Side-chain swaps in a minibinder against a YlbF family regulator

One tyrosine of the target, a YlbF family regulator from Bacillota, meets the binder in two ways: its ring lies against nonpolar side chains, and it forms a hydrogen bond with the backbone of a loop. It belongs to a long, mostly helical site, which a 93-residue minibinder covers with three helices and its loops. Every structure described here is modelled, and every verdict on binding is a prediction drawn from those models rather than a measurement.

Target sequence: MTQQTNLPSFEKLKEKLATDPIMERYRQLTQKVHQNEKLLALYDEYIKKQKELIKFEHYGKLNAKLQKEAEMKALEDELYDNPLFNEYIQTQIELNELFSTMTHIIQYKVNKHLSE

Starting binder sequence: QSLLLASPKEREKAANSAKNNVVEMQVLKEQFKKSKDKKERKKLLKQLIKTMKSYNKVMKKLQGSLEGGEAYEKKAEDMANFFGFALELLAKL

This is the structural model for those sequences.
Amino acid sequence: MTQQTNLPSFEKLKEKLATDPIMERYRQLTQKVHQNEKLLALYDEYIKKQKELIKFEHYGKLNAKLQKEAEMKALEDELYDNPLFNEYIQTQIELNELFSTMTHIIQYKVNKHLSE
Amino acid sequence: QSLLLASPKEREKAANSAKNNVVEMQVLKEQFKKSKDKKERKKLLKQLIKTMKSYNKVMKKLQGSLEGGEAYEKKAEDMANFFGFALELLAKL
């Protein structure tokens, strides 16, 4: 659209969502993530430490909790240094923002109709 | 320095909520096929929006999760289907 005042019809918005490049990129990234053994190993280690952290919190082990948080921070940094993981997370963020925006648009239009 | 993922308990709750949201959407689709008036369709649309908001929370709680990559992709497509159905329902008010 080259004009800011022309909004697409609801039928065109439905079609645009179904073919959205963000959705296609997410599908491709998901396949690549599941083929990356190094990334999966780092993720599995992060999940293991998260379970240990929750255990230390439950039993009130403050020093162990602080040490585990530091270990998890280091793993988090290593995960975000991975370009594939970074792009995968960014695409999830973009999808969540898109869906939130579209839900707000529909809510606004419904609220307007109901005020009649 | 925030933690990457919601807790295992929160992720399990989100997964259960996702299942319930998909079931609710299918119920709303069947009710829409049988709908006979504008008042009923407005009620269905209100419920669908509530279901969409719940599913948005699920997507956000599952951000960064790799163990359900295919399942997360399906959830993203489910949300697209929610939106498409909401647009169709709004057009018929």
């Amino acid at each position: 659209m080259t004009q800011q005042t022309n909004l697409p019809s609801f039928e065109k918005l439905k079609e645009k969502l179904a073919t959205d490049p963000i959705m296609e990129r997410y599908r491709q990234l998901t396949q690549k993530v599941h083929q990356n053994e190094k990334l999966l190993a780092l993720y599995d280690e992060y999940i293991k430490k998260q379970k240990e952290l929750i255990k230390f919190e439950h039993y009130g082990k403050l020093n162990a909790k602080l040490q585990k948080e530091a270990e998890m921070k280091a793993l988090e940094d290593e995960l975000y240094d991975n370009p594939l993981f970074n792009e995968y997370i960014q695409t999830q963020i973009e999808l969540n923002e898109l869906f939130s925006t579209m839900t707000h648009i529909i809510q606004y239009k419904v609220n307007k109709h109901l005020s009649e | 320095q925030s933690l990457l993922l919601a807790s295992p308990k929160e992720r399990e709750k989100a997964a259960n909520s996702a299942k319930n949201n998909v079931v609710e959407m299918q119920v709303l689709k069947e009710q829409f096929k049988k709908s006979k008036d504008k008042k009923e369709r407005k009620k269905l649309l209100k419920q669908l929006i509530k279901t969409m908001k719940s599913y948005n929370k699920v997507m956000k709680k599952l951000q960064g999760s790799l163990e359900g990559g295919e399942a997360y992709e399906k959830k993203a497509e489910d949300m697209a289907n929610f939106f498409g159905f909401a647009l169709e329902l709004l057009a018929k008010l």

Each mutant is made from the baseline, the best design so far, and compared with it. Swapped residues always belong to the binder.

The first mutant carries S7->T, in the binder's opening loop, where the serine grazes target Q50 and I54. The swap yields a binder predicted to grip the target just as firmly as the baseline. Threonine makes the same glancing contacts, so its extra methyl group seems to find little to do.

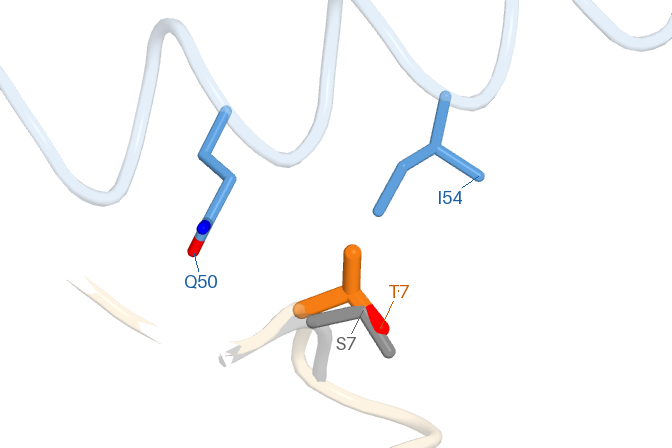
S7->T beside target Q50 and I54, with the old side chain in gray, the new one in orange and target residues in blue. Here and below, any dashes link polar atoms that lie close in one sampled model; a bond that most other predictions lack is treated as absent in the text.

P8->D and F83->L come together. P8, in the first helix, rests on target K51 and I54, and F83, in the third, on target L17, M102 and I106. The pair is expected to leave affinity intact. D8 forms a salt bridge with K51, while the smaller L83 keeps M102 and I106 but loses L17. The charge pair may offset the lost packing, or neither may matter much.

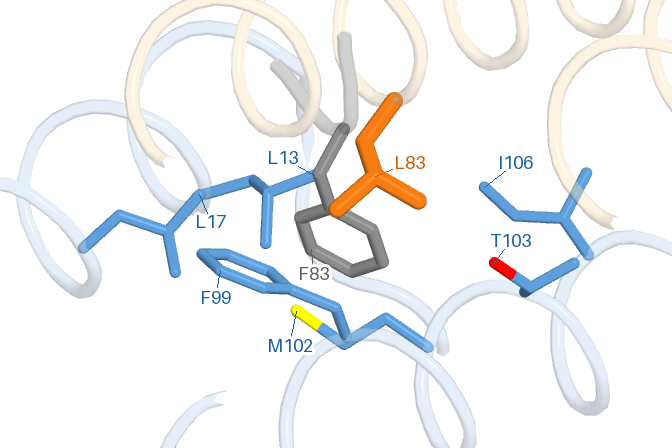
F83->L among target L17, M102 and I106.

L90->E places a charge late in the third helix, where leucine touches target F10 and K109. Predicted affinity stays where it was. The glutamate remains against K109 and hydrogen-bonds to target H113, apparently a fair exchange for the nonpolar contact with F10.

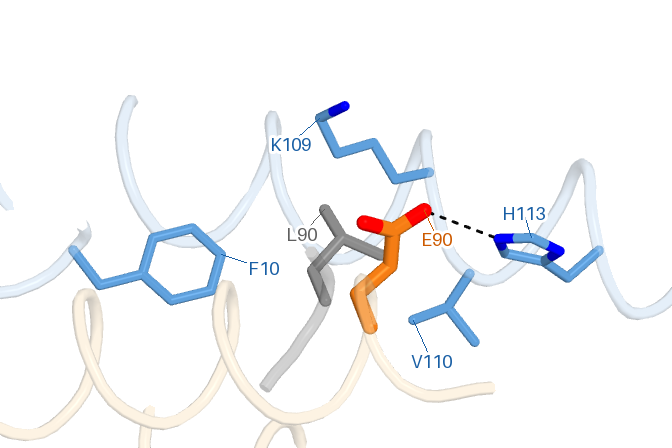
L90->E with target F10, K109 and H113.

S2->A removes a hydroxyl from an opening-loop residue that only brushes target E76. Modelled binding holds steady. Alanine has no lasting contact with the target, and the serine probably offered little to lose. The starting design is still the baseline.

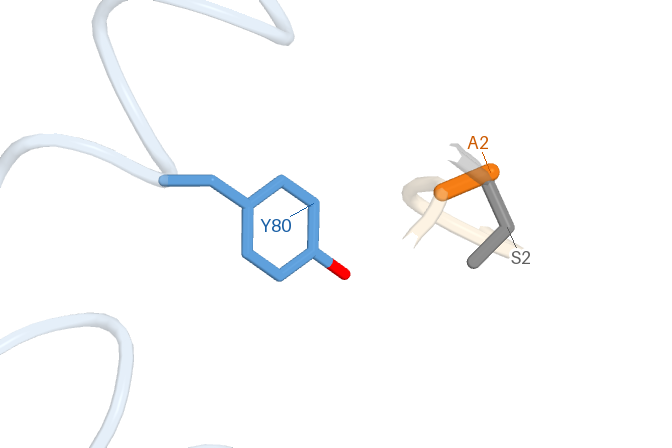
S2->A near target Y80, with the old binder laid onto the new pose.

L4->K and L66->I alter two loops. L4 lies against target Y46, E76, Y80 and F85, with a backbone hydrogen bond to Y46. L66, between the second and third helices, sits among target V33, L39, Y43, F85 and Y88. The mutant ends up binding better in the prediction and becomes the baseline. K4 merely skims E76, whereas I66 packs against V33, L40, Y43 and F85 and retains the backbone bond to Y43. A beta-branched side chain may suit this pocket, but the contacts do not readily explain the gain, and neither swap is tested alone.

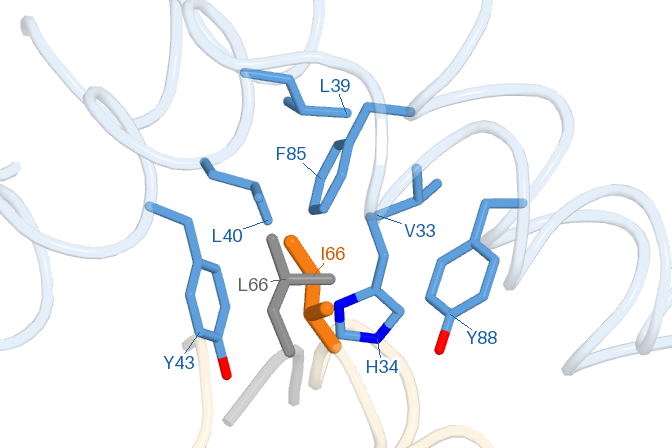
L66->I among target V33, L39, L40, Y43, F85 and Y88.

K75->A shortens a third-helix lysine that scarcely reaches target F99. This mutant is predicted to outperform the baseline and replaces it. A75 now packs against F99, and binder L3 gains contact with target Y46. Alanine favors a helix and puts a small nonpolar group beside the aromatic ring, which plausibly allows a closer fit than a long, charged chain does.

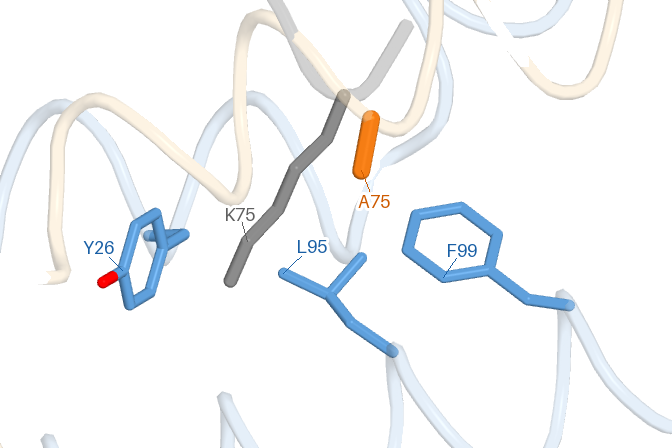
K75->A with target Y26, L95 and F99.

The next mutant combines E12->K, M52->L, I66->L and A80->G. E12, in the first helix, has no stable target contact, and M52, in the second, touches target T103. I66 occupies its pocket, and A80, in the third helix, meets target L13 and K14. Together they yield a binder expected to grip as firmly as the baseline. K12 stays clear of the target, L52 shifts to target I106, L66 recovers its original contacts, and G80 makes only faint ones. Leucine returns to the pocket without evident cost, although the other swaps could mask one.

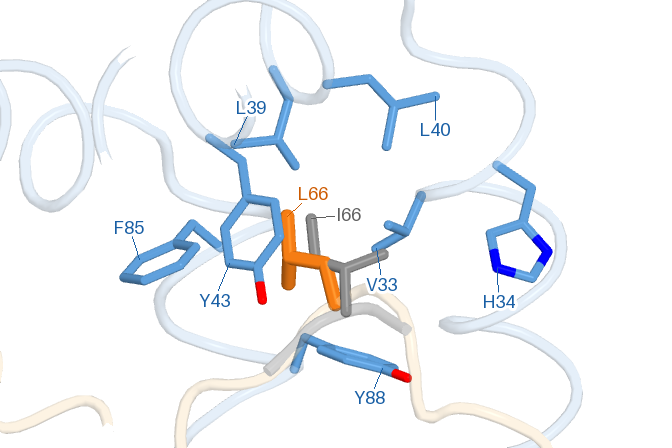
I66->L among target V33, L39, Y43, F85 and Y88.

S2->A and P8->I are then paired with M52->L and I66->L. In the baseline, S2 grazes target E76 and Y80, P8 touches target K51, and the other two sit as before. The set is expected to leave affinity unchanged. I8 spreads over target I47, Q50 and K51, with a backbone bond to Q50. Binder L3 gains a backbone bond to Y80 but leaves target Y46, E76 and F85, so gains and losses may cancel.

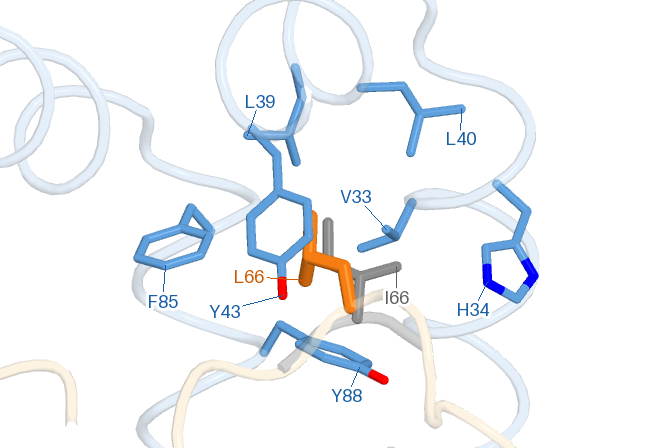
I66->L with target V33, H34, Y43 and F85.

L3->M and I49->Q replace two branched nonpolar residues. L3, in the opening loop, lies on target Y46, E76, Y80 and F85, and I49, in the second helix, on target I106, Q107 and V110. Predicted affinity falls. M3 touches only target I89, while Q49 keeps V110 and hydrogen-bonds to target N111, and binder K53 loses its bond to Q107. Since L3 has already shed most of these contacts without penalty, a polar amide on a largely hydrophobic patch is the likelier cause, though it is not isolated.

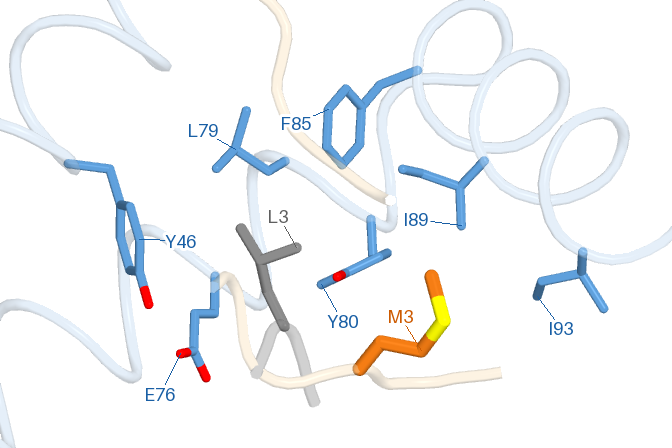
L3->M with target Y46, E76, Y80, F85 and I89.

Q63->I falls in the loop after the second helix, where glutamine touches target I93 and hydrogen-bonds to target N96. Computed binding holds steady. Isoleucine keeps I93 and gives up the bond, which suggests that it is dispensable or balanced by new ones, such as that from binder R11 to target Y43.

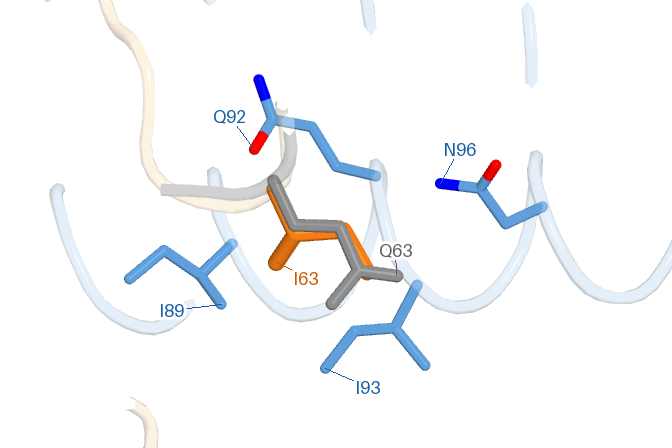
Q63->I beside target I93 and N96.

L45->F enlarges a second-helix residue resting on target V110. The binder ends up binding about as well as before in the model. Phenylalanine touches the same valine and finds no further partner, so the added bulk appears to go unused.

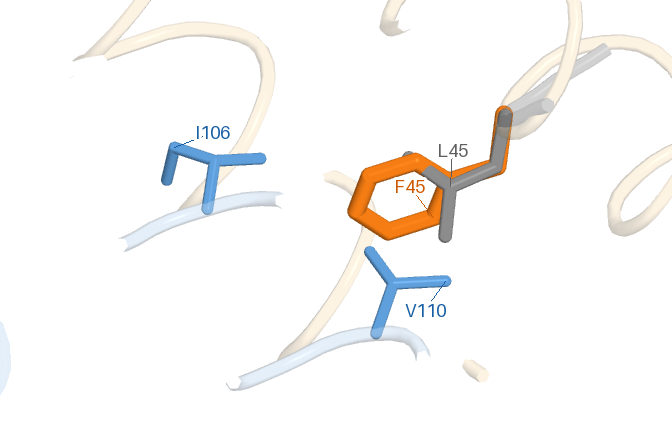
L45->F near target I106 and V110.

Y72->H changes a third-helix ring that lies among target Y26, Q92, L95 and N96 and hydrogen-bonds to N96. The mutant is predicted to match the baseline. Histidine loses L95 but retains Y26, Q92 and the hydrogen bond, so a smaller polar ring seems able to do the essential work.

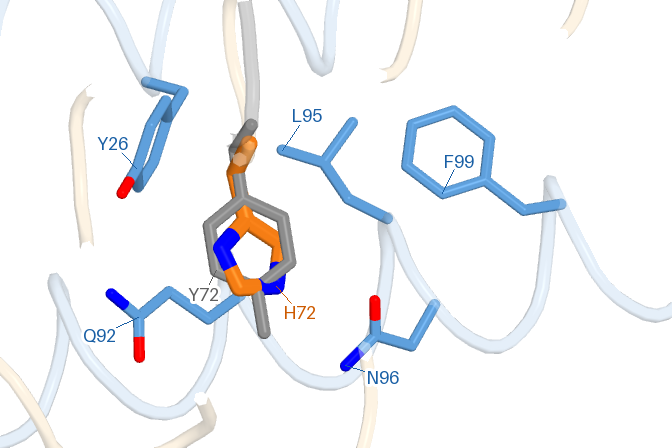
Y72->H among target Y26, Q92, L95 and N96.

N56->E is joined by I66->M in the pocket around target Y43. N56, in the second helix, hydrogen-bonds to target T103 and the backbone of target F99. The swaps yield a binder with much the same predicted grip. E56 keeps the T103 bond and packs along target F99, S100 and T103, while M66 adds packing with target L39 and Y88. The wider contact brings no evident gain, perhaps because isoleucine already fills the pocket adequately.

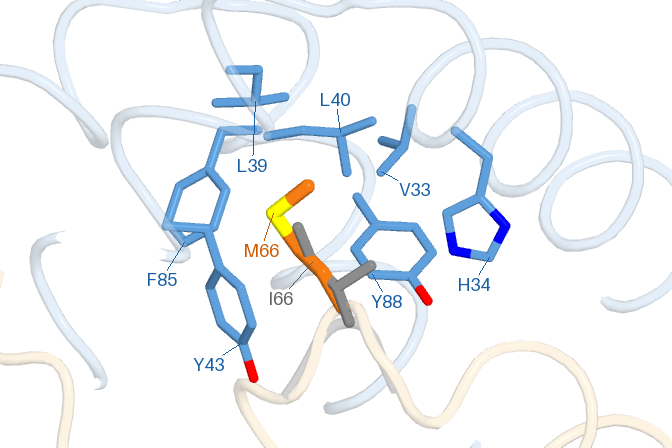
I66->M among target V33, L39, L40, Y43, F85 and Y88.

F83->Y adds a hydroxyl to a ring that now sits against target L13, M102, I105 and I106. The swap is expected to leave affinity intact. Tyrosine keeps the same partners, suggesting that the ring does the packing and the hydroxyl is simply accommodated.

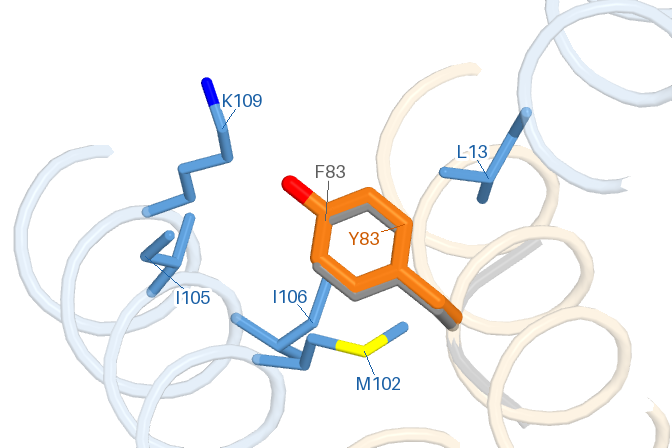
F83->Y among target L13, M102, I105 and I106.

N56->Y and G64->Y introduce large rings. N56 bonds to target F99 and T103, and the backbone of G64, in the following loop, bonds to target Q92. Modelled affinity falls. Y56 lies against target S100 and T103, and Y64 against target I89 and I93, but the hydrogen bonds at both positions are gone. Packing probably fails to repay them, and the loop may need the conformational freedom of glycine, although the two effects cannot be separated. The baseline still carries only L4->K, L66->I and K75->A.

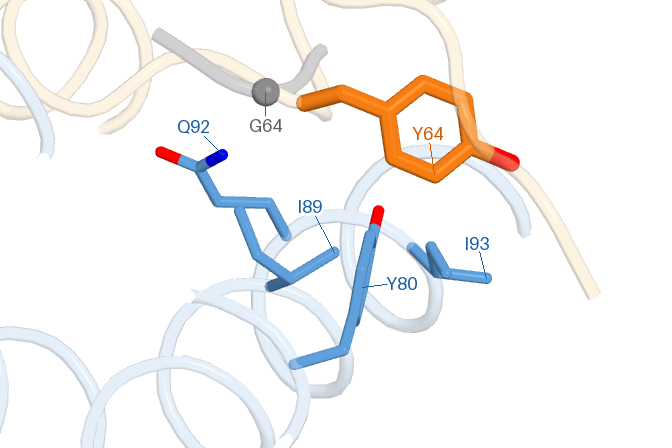
G64->Y with target I89, Q92 and I93.

Another mutant brings together P8->I, N21->A, L62->N and Q63->I. P8 touches target K51, and N21, also in the first helix, has no regular target partner. L62, ending the second helix, grazes target Q92, and Q63 meets target I93 and N96. Predicted binding improves, and all four swaps enter the baseline. I8 again covers target I47, Q50 and K51 and bonds through its backbone to Q50. I63 keeps I93, while A21 and N62 add no contact. Binder L3 and R11 gain hydrogen bonds to target Y80 and Y43, respectively. Both isoleucines have appeared before without a gain, so the benefit may lie in their combination or in indirect effects of the other swaps.

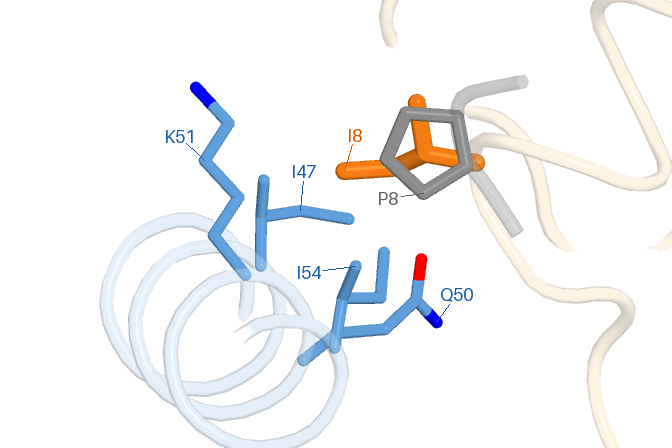
P8->I with target I47, Q50, K51 and I54.

M52->Y puts a ring where the second helix meets target T103. The binder ends up binding worse in the prediction, and the swap is dropped. Y52 moves to target I106, and binder N56 loses its packing with target S100. Leucine made the same move in an earlier mutant without an overall loss, so the bulk or polarity of tyrosine is a likelier cause than the change of partner.

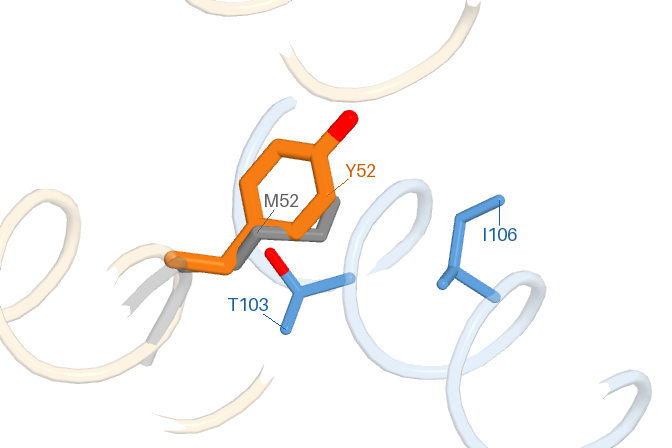
M52->Y beside target T103 and I106.

L3->V and K53->L alter the opening loop and the second helix. L3 now touches target I93 and bonds through its backbone to target Y80, while K53 hydrogen-bonds to target Q107. The pair is predicted to match the baseline and is not kept. V3 preserves the backbone bond, and L53 trades its hydrogen bond for packing against target T103 and Q107, seemingly an even exchange.

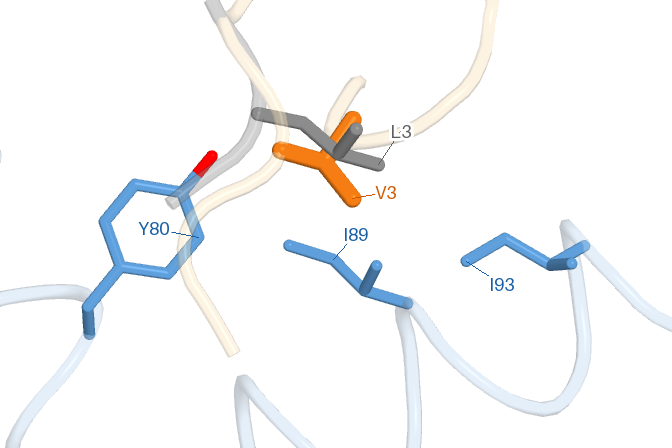
L3->V near target Y80, I89 and I93.

The best design overall carries L4->K, P8->I, N21->A, L62->N, Q63->I, L66->I and K75->A. It is predicted to bind far better than the starting design, and its interface is modelled with confidence.

Final binder sequence: QSLKLASIKEREKAANSAKNAVVEMQVLKEQFKKSKDKKERKKLLKQLIKTMKSYNKVMKKNIGSIEGGEAYEKAAEDMANFFGFALELLAKL

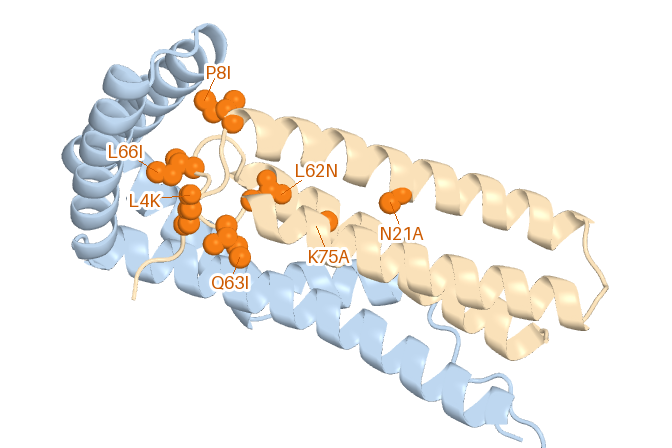
The final complex, with the target in pale blue, the binder in pale orange and side chains that differ from the start as orange spheres.

The predictions favor a binder that covers this target's nonpolar patches with side chains of modest size while preserving its hydrogen bonds. Binder position 66 suits a hydrophobic residue for the pocket of target V33, L40, Y43 and F85, with isoleucine retained and leucine or methionine tolerated alongside other swaps. Alanine at 75, against target F99, is the only improvement traced to a single swap. Isoleucines at 8 and 63, facing target I47 and I93, are favored as part of a set. Along the target stretch from M102 to V110, the models support nonpolar residues at binder 45, 49 and 52, and a ring or leucine at 83. A ring able to hydrogen-bond at 72 serves target N96, while N56 and G64 supply bonds to target T103 and Q92.

The predictions argue against tyrosine at 52, tyrosines together at 56 and 64, and glutamine at 49 combined with methionine at 3. Extra bulk at 45, 66 or 83 brings no predicted gain, so on this surface a close fit appears to count for more than size.